The target is the type III effector Maj; the sequence shown may be one domain of it.

Target sequence: MAAIEKQYLYTPKAFSCGKVASPADKNQGSAKLFSFAKLNKLSKDTTLQCFGRYYREDVLKNPSGADHGNIRNFMEFGWDGVSFPDGLALKEK

Starting nanobody, with residues numbered sequentially along the chain: QVQLVETGGGLVQPGGSLKLSCAASGSTSSINAMGWYRQAPGKQRELVATMVRNIPFYSEDSVKGRFTISRDNAKNTVYLQMNSLKPEDTAVYYCNAEDRERGGEHYWGQGTQVTVSS

This is the structural model for those sequences.
């Protein structure tokens, strides 16, 4: 995440992923990663891999868990489920 | 069409180091991610590290400070420096590239064998 902020201007933004809605003061790690991935046109699978251990360990190894709602909803709904009504949280410098 | 060529694999003792290289050629201007996956016998292919627009992403379990991904944009080459190698790192390491203009289509190299054994 820190490396992203070296190359991009971050502004807190509200977003939704599937059934999870996040205001601009919540879940901004996911907001950054989804914004980064959308700007770079990453596939669903590559975007999931970029979540690292949160995806591969916390979510995949606990399919009935309730944590990481944005990751779990992104797995189900894909890019069609991601919305930034006030624009992406990242802008190229 | 993108072609990926891996080099740098081999046999090393535990605690040793290797540096893998993957050179991309062909229509490389739309590649948005390059990185490394690995597959041990009888296991699924798993991410090791990927570089997305000069930002590295690592698999947490396999790379706790032992592996470093880097990229030379002038050569369209991605590197994986592997230190403190363990027998559990033994696998075929595959280079991967994702093309943003082809709907995220992945290109794969032929793989390079890394064997960590005393």
């Amino acid at each position: 995440m820190a490396a992203i902020e070296k190359q991009y201007l971050y502004t807190p933004k509200a977003f939704s992923c599937g059934k999870v809605a996040s205001p601009a003061d919540k879940n901004q790690g996911s907001a950054k990663l989804f914004s980064f991935a959308k700007l770079n046109k990453l596939s669903k699978d590559t975007t999931l891999q970029c979540f690292g251990r949160y995806y591969r360990e916390d979510v995949l190894k606990n399919p009935s868990g309730a944590d990481h709602g944005n990751i779990r909803n992104f797995m189900e709904f894909g890019w069609d489920g991601v919305s930034f009504p006030d624009g992406l949280a990242l802008k190229e410098k | 069409q993108v072609q990926l060529v891996e080099t740098g694999g081999g046999l090393v003792q535990p605690g040793g180091s290797l540096k893998l290289s993957c050179a991309a050629s062909g229509s490389t201007s739309s590649i948005n991610a390059m990185g490394w996956y690995r597959q041990a016998p009888g296991k699924q292919r798993e991410l090791v590290a990927t570089m997305v627009r000069n930002i590295p992403f690592y698999s947490e379990d396999s790379v706790k400070g032992r592996f470093t991904i880097s990229r030379d944009n002038a050569k369209n080459t991605v590197y994986l420096q592997m230190n403190s190698l363990k027998p559990e790192d033994t696998a075929v390491y595959y280079c991967n590239a994702e093309d943003r203009e082809r709907g995220g289509e992945h290109y794969w190299g032929q793989g390079t064998q890394v064997t960590v054994s005393s």

Every structure here is computed, and so is every effect on binding, inferred from how favorable a structure prediction model finds the interface; none of it has been measured.

## Round 1: I55W, F57Y and E98Y

What I55W, F57Y and E98Y together are predicted to do to binding is weaken it greatly, so the starting design remains the incumbent. Two of these positions lie in CDR2. Ile55 rests against target Ala3, Ile4, Gln7 and Phe36, and Phe57 against target Phe36 and Cys50. Glu98, in CDR3, hydrogen-bonds with target Ser43 and Thr46. The model settles on no reliable placement for the variant, so its new contacts cannot be read. Trp may simply be too large for the nonpolar site that Ile55 already fills, but the three substitutions are not separated.

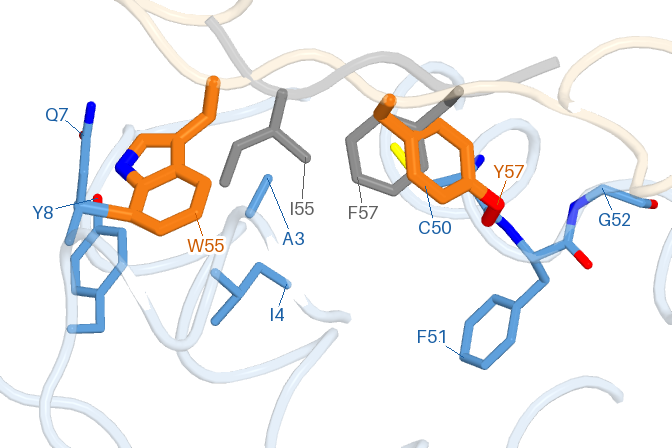
Close-up of I55W and F57Y, with the old side chains in gray, the new ones in orange and target residues, including Ala3, Ile4, Gln7 and Cys50, in blue. These views use one predicted model apiece and draw its polar contacts as dashes; only those that persist from model to model count as bonds in the text.

## Round 2: A33L, P56L and H106Q

What the A33L, P56L and H106Q variant is predicted to do to binding, relative to the incumbent, is improve it greatly, and it becomes the new incumbent. In CDR1, Ala33 only grazes target Leu42, whereas Leu33 lies firmly against it. In CDR2, Pro56 has no steady partner, and Leu56 makes light contact with target Ala3 and Ile4. Gln106, in CDR3, stays near target Ser43 and Thr46 and also reaches Asp45. Elsewhere, binder Tyr37 meets target Gln49, and binder Glu46 forms a salt bridge with target Arg56, while some contacts with target Asn40 and Lys41 disappear. Added nonpolar surface at positions 33 and 56 plausibly helps, though the credit cannot be divided.

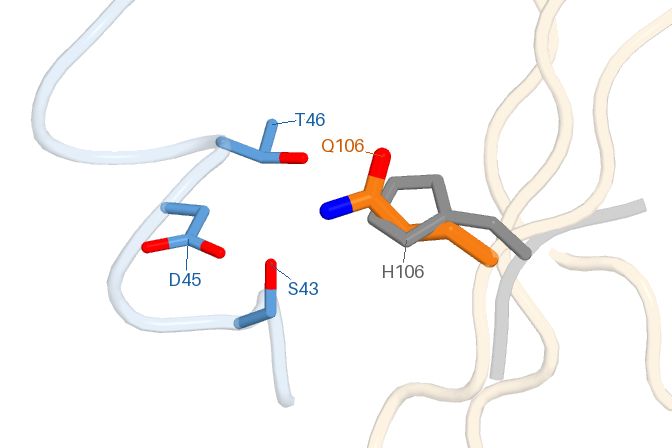
Close-up of H106Q beside target Ser43, Asp45 and Thr46.

## Round 3: R100K

In the R100K variant, the predicted interaction with the target is preserved at about the same strength, and the incumbent stays. Arg100 sits in CDR3, lightly touching target Asn40 and Lys41; Lys100 rests more closely on Lys41. Nearby, Glu98 shifts its packing from target Ser43 to Thr46. The likely reason for so small an effect is that Lys keeps the positive charge and the long, flexible chain of Arg.

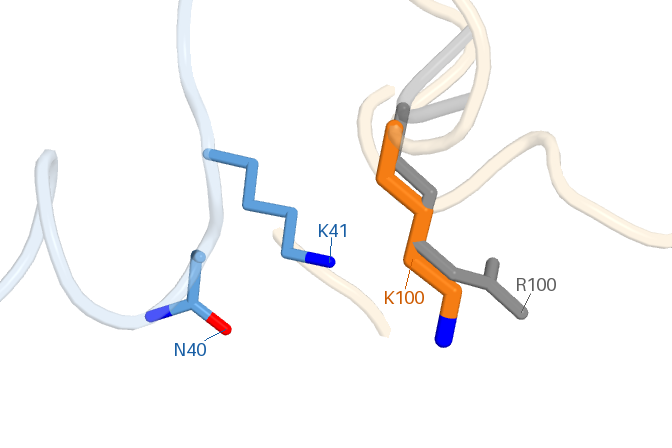
Close-up of R100K beside target Asn40 and Lys41.

## Round 4: N32L, F57W and Y58I

As a variant of the incumbent, the N32L, F57W and Y58I design is predicted to be a far weaker binder of the target, and it is set aside. The side chain of Asn32, in CDR1, hydrogen-bonds to the backbone of target Asn40. In CDR2, Phe57 is surrounded by target Ile4, Leu33, Phe36, Leu42 and Cys50, while Tyr58 lies against Cys50 and Gly52. The variant's own contacts are unresolved. One plausible cost is at position 32, where the nonpolar side chain of Leu cannot form the hydrogen bond that Asn makes, but the other two substitutions may matter as much.

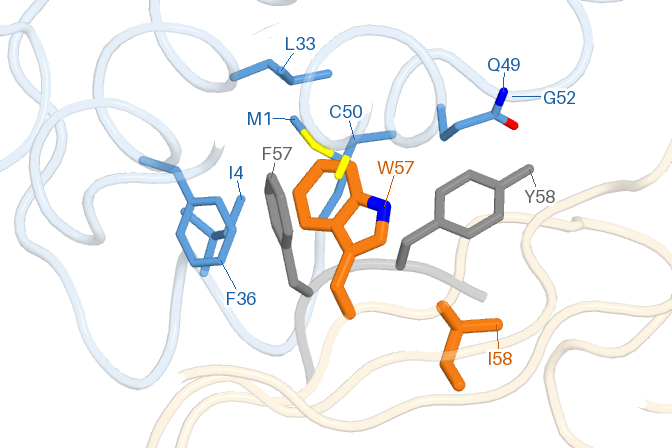
Close-up of F57W and Y58I, with target residues including Ile4, Phe36, Cys50 and Gly52.

## Round 5: T50A, I55V and G104A

The combination of T50A, I55V and G104A is predicted to be unfavorable for binding, by a plain margin, and the incumbent is kept. Here the interface can still be read. Thr50, in CDR2, grazes target Cys50, and Ala50 loses that touch. Ile55 contacts target Ala3, Ile4, Gln7, Tyr8 and Phe36; Val55 keeps only Ile4, Gln7 and Phe36. In CDR3, Ala104 rests more firmly on target Ser43 than Gly104 does, and Gln106 gains a hydrogen bond to Thr46. Those gains do not seem to compensate. The shorter Val side chain probably fills its site less well, though its share of the loss is not isolated.

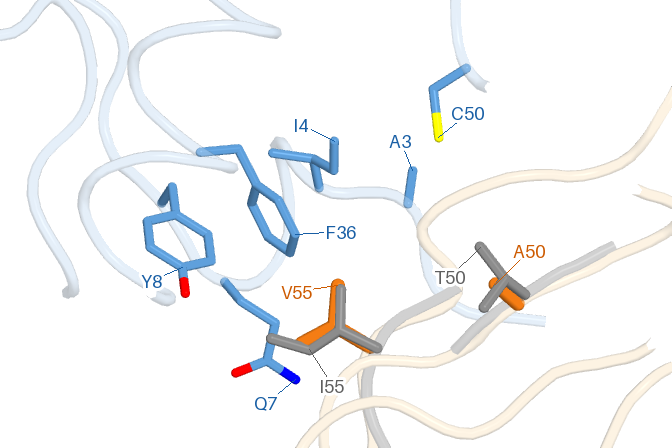
Close-up of I55V and T50A, with target residues including Ala3, Ile4, Tyr8 and Cys50.

## Round 6: N32D, L33M and Y58L

Incorporating N32D, L33M and Y58L together is predicted to reduce affinity greatly, leaving the incumbent in place. Before the change, Asn32 hydrogen-bonds to the backbone of target Asn40, Leu33 covers target Leu42, and Tyr58 lies against target Cys50 and Gly52. Afterward, no dependable arrangement emerges to show what replaces these contacts. Leu58 is nonpolar like much of the Tyr ring but lacks its aromatic face and hydroxyl group, which may be part of the cost. Asp32 also brings in a negative charge, and the round cannot tell these effects apart.

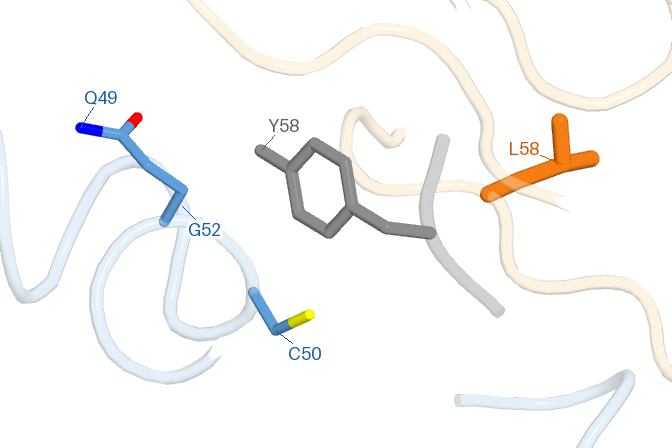
Close-up of Y58L beside target Gln49, Cys50 and Gly52.

## Round 7: R53G, F57L and E98S

What R53G, F57L and E98S together are predicted to do to binding is strengthen it, by a plain margin, and the variant becomes the new incumbent. On paper it gives up a good deal. Binder Arg53, in CDR2, had a hydrogen bond to target Asn40 and a salt bridge with target Glu92; Gly53 has neither. Glu98 had hydrogen bonds to target Ser43 and Thr46, and Ser98 has no steady contact. Leu57 touches target Phe36 and Cys50, fewer residues than Phe57 did. In return, Arg100 settles on target Lys41 and Gln106 hydrogen-bonds to target Asp45. The polar contacts at 53 and 98 therefore appear dispensable in this combination, but the contacts do not show which substitution brings the gain.

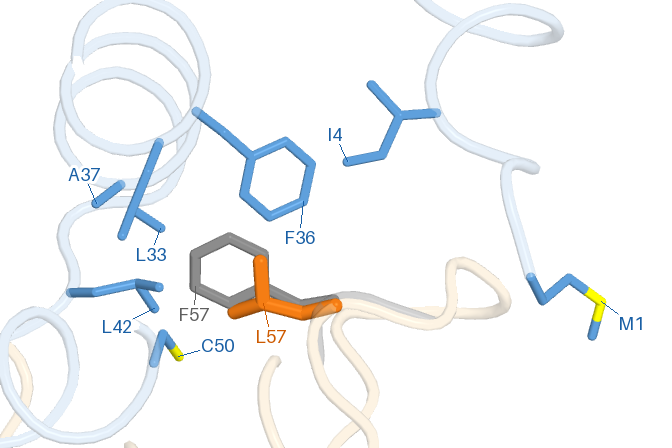
Close-up of F57L, with target residues including Ile4, Leu33, Phe36 and Cys50.

## Round 8: I55V, L56S and Y58N

What the I55V, L56S and Y58N variant is predicted to do to binding, relative to the incumbent, is reduce it greatly, so it is not carried forward. All three positions are in CDR2. Ile55 fits among target Ala3, Ile4, Gln7, Tyr8 and Phe36; Leu56 lightly meets Met1 and Ile4; Tyr58 covers Cys50 and Gly52. The variant's placement is too uncertain to follow these contacts further. Taken together, the substitutions remove nonpolar bulk and add polarity along a largely nonpolar strip, which is a reasonable explanation for the combined loss.

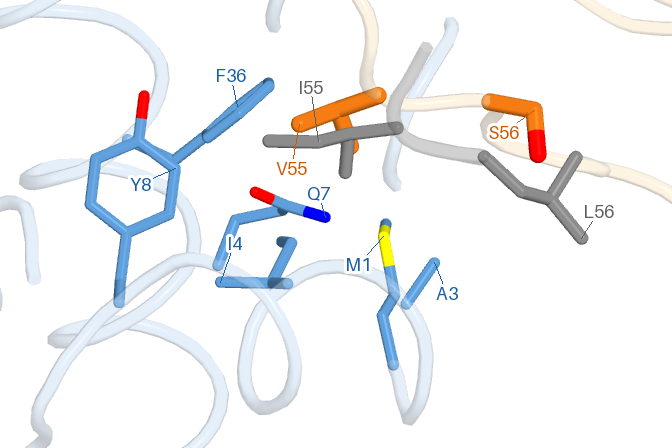
Close-up of I55V and L56S, with target residues including Met1, Ile4, Gln7 and Phe36.

## Round 9: I55V, R100K and G104E

In the I55V, R100K and G104E variant, the predicted interaction with the target is greatly weakened, and the incumbent stands. Val55 holds on to target Ile4, Gln7 and Phe36 but loses Ala3 and Tyr8. Lys100 still lies along target Lys41, as Arg100 did. Glu104 rests on target Ser43, where Gly104 had only brushed Ser43 and Lys41. The shorter reach of Val may contribute, but the surviving contacts do not account for so large a drop, and G104E is not tested apart from it.

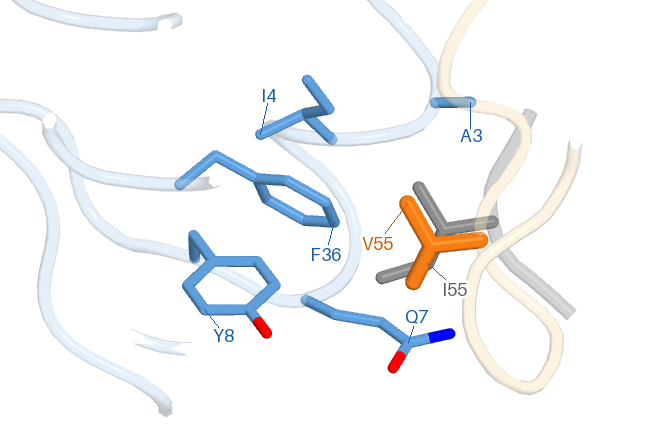
Close-up of I55V, with target Ala3, Ile4, Gln7, Tyr8 and Phe36.

## Round 10: L56P, L57F and R100K

As a variant of the incumbent, the L56P, L57F and R100K design is predicted to be a far weaker binder of the target, and it is dropped. Two of these substitutions restore residues of the starting design, Pro56 and Phe57. In the incumbent, Leu56 lightly touches target Met1 and Ile4, Leu57 sits against Phe36 and Cys50, and Arg100 lies on Lys41. The new contacts are not resolved. Pro has a rigid ring and less flexibility than Leu, which may suit position 56 poorly, but L57F arrives in the same step and the blame stays shared.

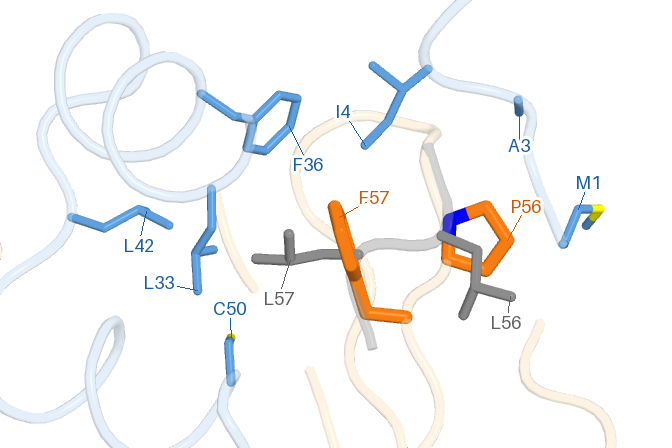
Close-up of L57F and L56P, with the variant laid onto the earlier design's pose and target residues including Met1, Ile4, Phe36 and Cys50.

## Round 11: L56A

The single substitution L56A is predicted to be strongly unfavorable for binding, and the incumbent is retained. Leu56 appears to do little, making only light contact with target Met1 and Ile4. Even so, trimming it to Ala leaves the model without a trustworthy placement. With nothing else changed, the loss belongs to this position. Ala is nonpolar too, so the missing size of the Leu side chain is the likeliest reason, even if the modest contacts would not foretell so large an effect.

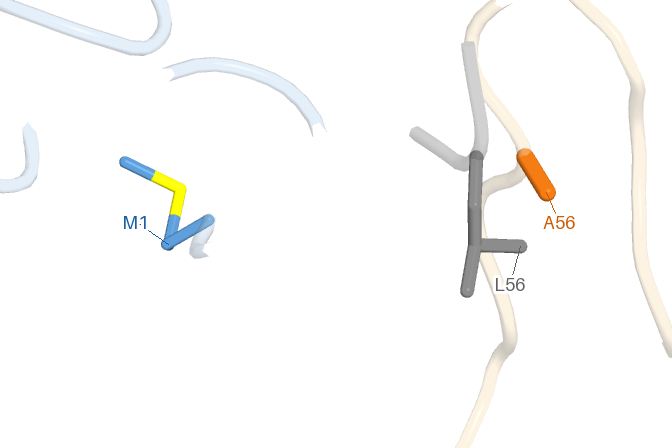
Close-up of L56A beside target Met1.

## Round 12: L33V, T50I and L57I

Incorporating L33V, T50I and L57I together is predicted to reduce affinity greatly, so the incumbent does not change. Leu33 covers target Leu42, Thr50 grazes target Cys50, and Leu57 lies against target Phe36 and Cys50. What the new side chains touch cannot be established. All three replacements are nonpolar, so polarity is an unlikely culprit; Val and Ile branch close to the backbone, and that difference in shape may fit less well. The round does not show which position is most sensitive.

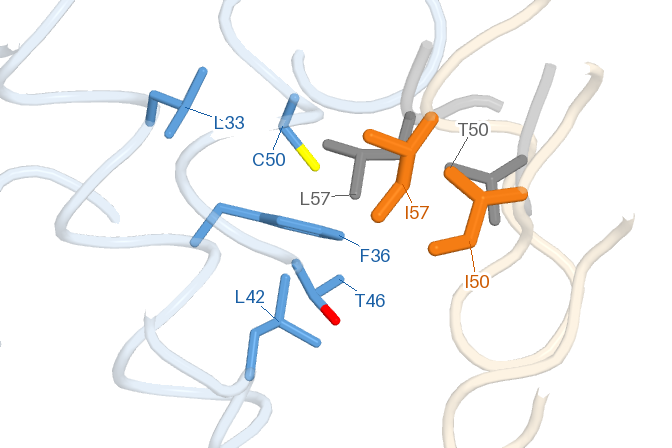
Close-up of L57I and T50I, with target residues including Leu33, Phe36, Leu42 and Cys50.

## Round 13: L33F, L57F and G104N

What L33F, L57F and G104N together are predicted to do to binding is weaken it greatly, and the incumbent is unchanged. Leu33 and Leu57 hold the same nonpolar contacts as before, with target Leu42 and with target Phe36 and Cys50. Gly104 makes only light contact with target Lys41 and Ser43. The variant has no settled placement. Two bulky aromatic rings and a larger side chain at 104 could crowd the surface, but that is an inference about the set, not about any one member.

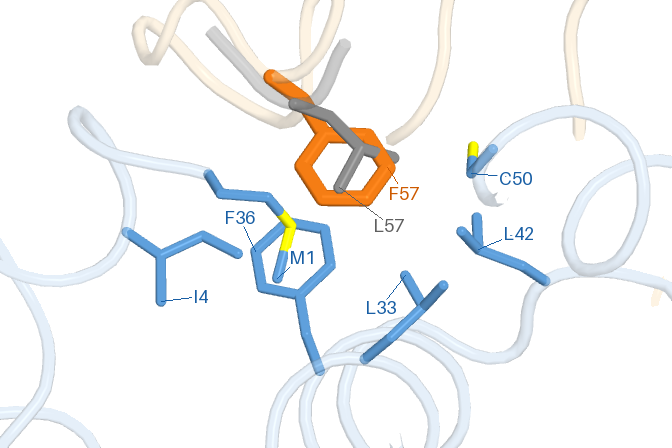
Close-up of L57F, with target residues including Ile4, Leu33, Phe36 and Cys50.

## Round 14: I55V, L56P and Q106E

What the I55V, L56P and Q106E variant is predicted to do to binding, relative to the incumbent, is reduce it greatly, and it goes no further. Ile55 contacts target Ala3, Ile4, Gln7, Tyr8 and Phe36, Leu56 skims target Met1 and Ile4, and Gln106 hydrogen-bonds to target Asp45. The replacements cannot be placed reliably. At 106, Glu would bring a negative charge toward the negatively charged Asp45, a likely source of repulsion, though the two CDR2 substitutions may also contribute.

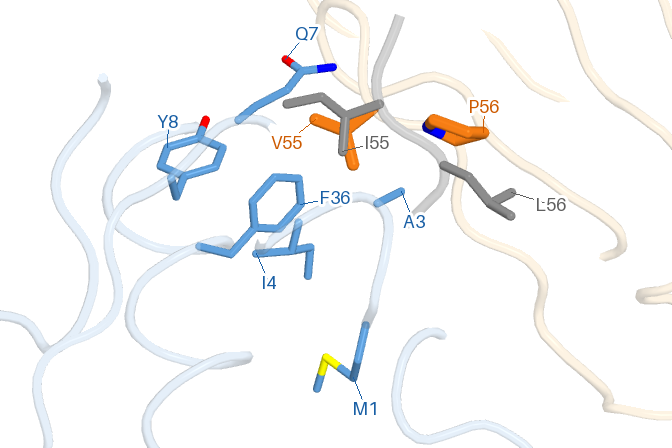
Close-up of I55V and L56P, with target residues including Met1, Ala3, Ile4 and Phe36.

## Round 15: E105Y

In the E105Y variant, the predicted interaction with the target is strengthened, by a plain margin, and the variant becomes the new incumbent. Position 105 is in CDR3, yet neither Glu105 nor Tyr105 has a steady contact with the target. The substitution removes a negative charge and adds an aromatic ring, but the contacts do not explain why that helps. Any benefit would have to be indirect.

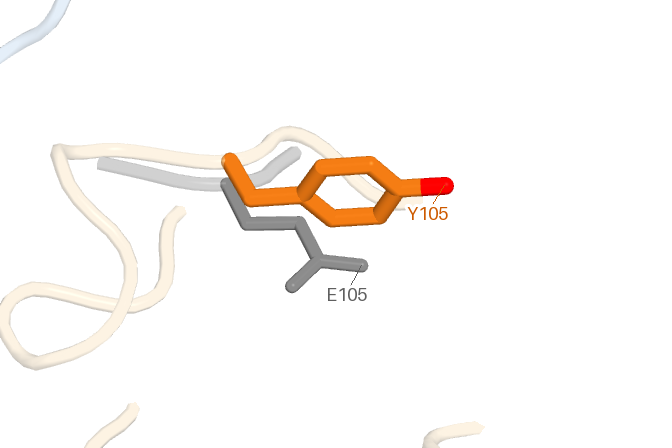
Close-up of E105Y, where no target residue is close enough to be drawn.

## Round 16: R100K

As a variant of the incumbent, R100K is predicted to be an about equally effective binder of the target, and the incumbent is kept. Arg100 lies along target Lys41 despite their like charges, and Lys100 does the same. The swap preserves both charge and general character, which probably explains why so little changes, just as it did in round 3 against an earlier incumbent.

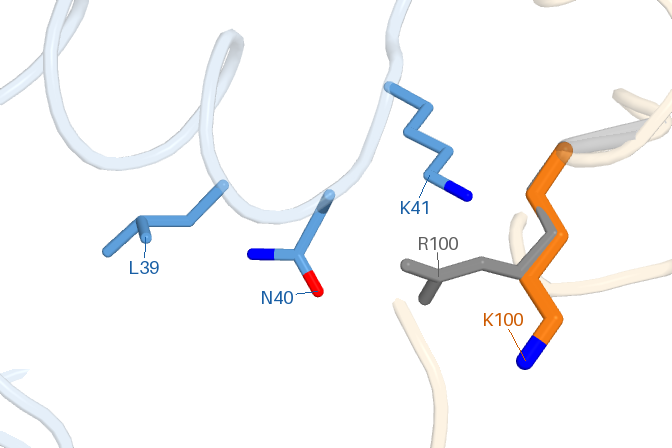
Close-up of R100K beside target Leu39, Asn40 and Lys41.

## Round 17: N54W, I55V and G103R

The combination of N54W, I55V and G103R is predicted to be strongly unfavorable for binding, and the incumbent remains. Asn54, in CDR2, pairs with target Ala2 by a hydrogen bond between the two backbones. With Trp54 that link is absent, and the large side chain only grazes target Gln7. Val55 touches Ala3, Ile4, Gln7 and Phe36 but no longer Tyr8, while Arg103 stays as lightly engaged with Lys41 and Ser43 as Gly103 was. Losing the backbone link is a plausible part of the cost, not a proven one.

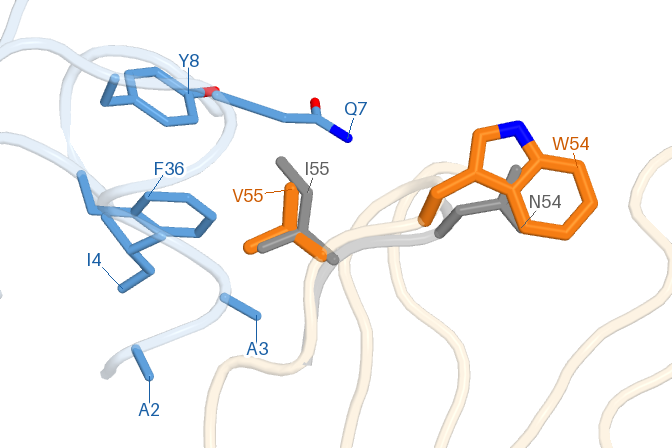
Close-up of I55V and N54W, with target residues including Ala2, Ala3, Gln7 and Tyr8.

## Round 18: V52I

Incorporating V52I alone is predicted to reduce affinity greatly, so the incumbent holds. Val52, in CDR2, sits against target Phe36, Asn40 and Leu42, and Ile52 touches the same three residues. Ile is nonpolar like Val and only slightly larger. The listed contacts therefore do not explain the loss; they show only that keeping the same neighbors does not guarantee an equally good predicted fit.

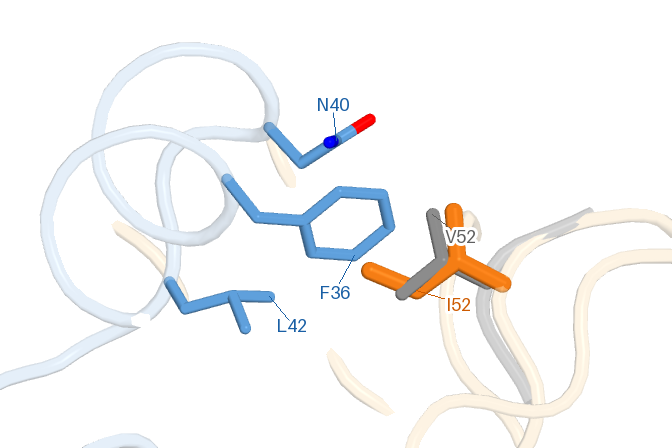
Close-up of V52I beside target Phe36, Asn40 and Leu42.

## Round 19: L57I

What L57I is predicted to do to binding is weaken it greatly, and the incumbent is not replaced. Leu57 lies against target Phe36 and Cys50; the contacts of Ile57 cannot be read with confidence. Since nothing else changes, the loss belongs to this position. Leu and Ile match in size and polarity, so the likely difference is shape: Ile branches nearer the backbone.

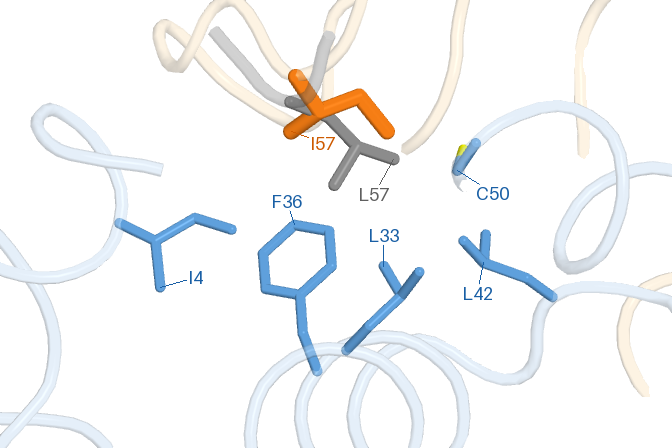
Close-up of L57I, with target residues including Ile4, Leu33, Phe36 and Cys50.

The overall best is the round 15 design, which combines the substitutions of rounds 2, 7 and 15 and is predicted to bind far better than the starting nanobody.

Final nanobody: QVQLVETGGGLVQPGGSLKLSCAASGSTSSINLMGWYRQAPGKQRELVATMVGNILLYSEDSVKGRFTISRDNAKNTVYLQMNSLKPEDTAVYYCNASDRERGGYQYWGQGTQVTVSS

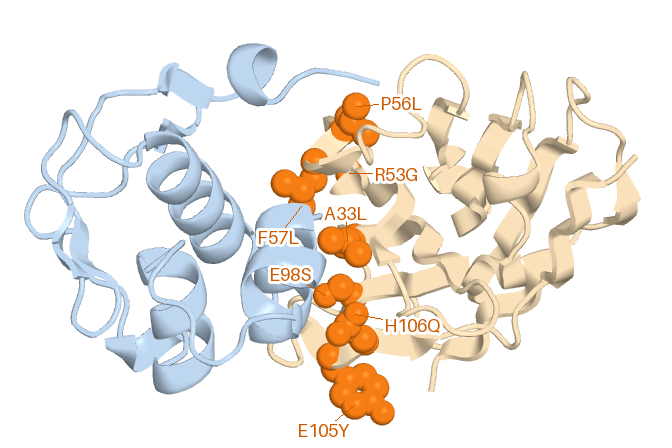
The whole final complex, with the target in pale blue, the binder in pale orange and the side chains that differ from the start as orange spheres.

## What this target wants from a binder

The predictions favor a closely fitted nonpolar strip in CDR2. Leu56 and Leu57 have the clearest support, since L56A and L57I each fail alone. Position 56 wants the bulk of Leu, against target Met1; position 57 wants the shape of Leu, against Phe36 and Cys50. Val52 is best left alone, although its contacts do not say why. Ile55, among Ile4, Gln7, Tyr8 and Phe36, looks worth keeping: Val and Trp appear only in losing combinations, never by themselves.

Leu33 against target Leu42, Asn32 bonding to the backbone of Asn40, and Tyr58 beside Cys50 and Gly52 also merit keeping, with the same reservation. At the framework edge, the acidic residues Glu46 and Glu60 pair with target Arg56, and Asp61 pairs with target Arg53, so negative charge suits that side.

CDR3 is more mixed. Arg or Lys serves equally at 100. Gln106 suits target Asp45, where an added negative charge is a risk. Tyr105 is favored without a visible reason. Gly53 and Ser98 are acceptable within the winning combination, so losing a polar contact is not always costly. Larger residues at 103 and 104 have appeared only in losing combinations, which advises caution rather than a firm rule.

Above all, the predictions advise against treating similar nonpolar residues as interchangeable in CDR2, or judging a position by its number of contacts alone.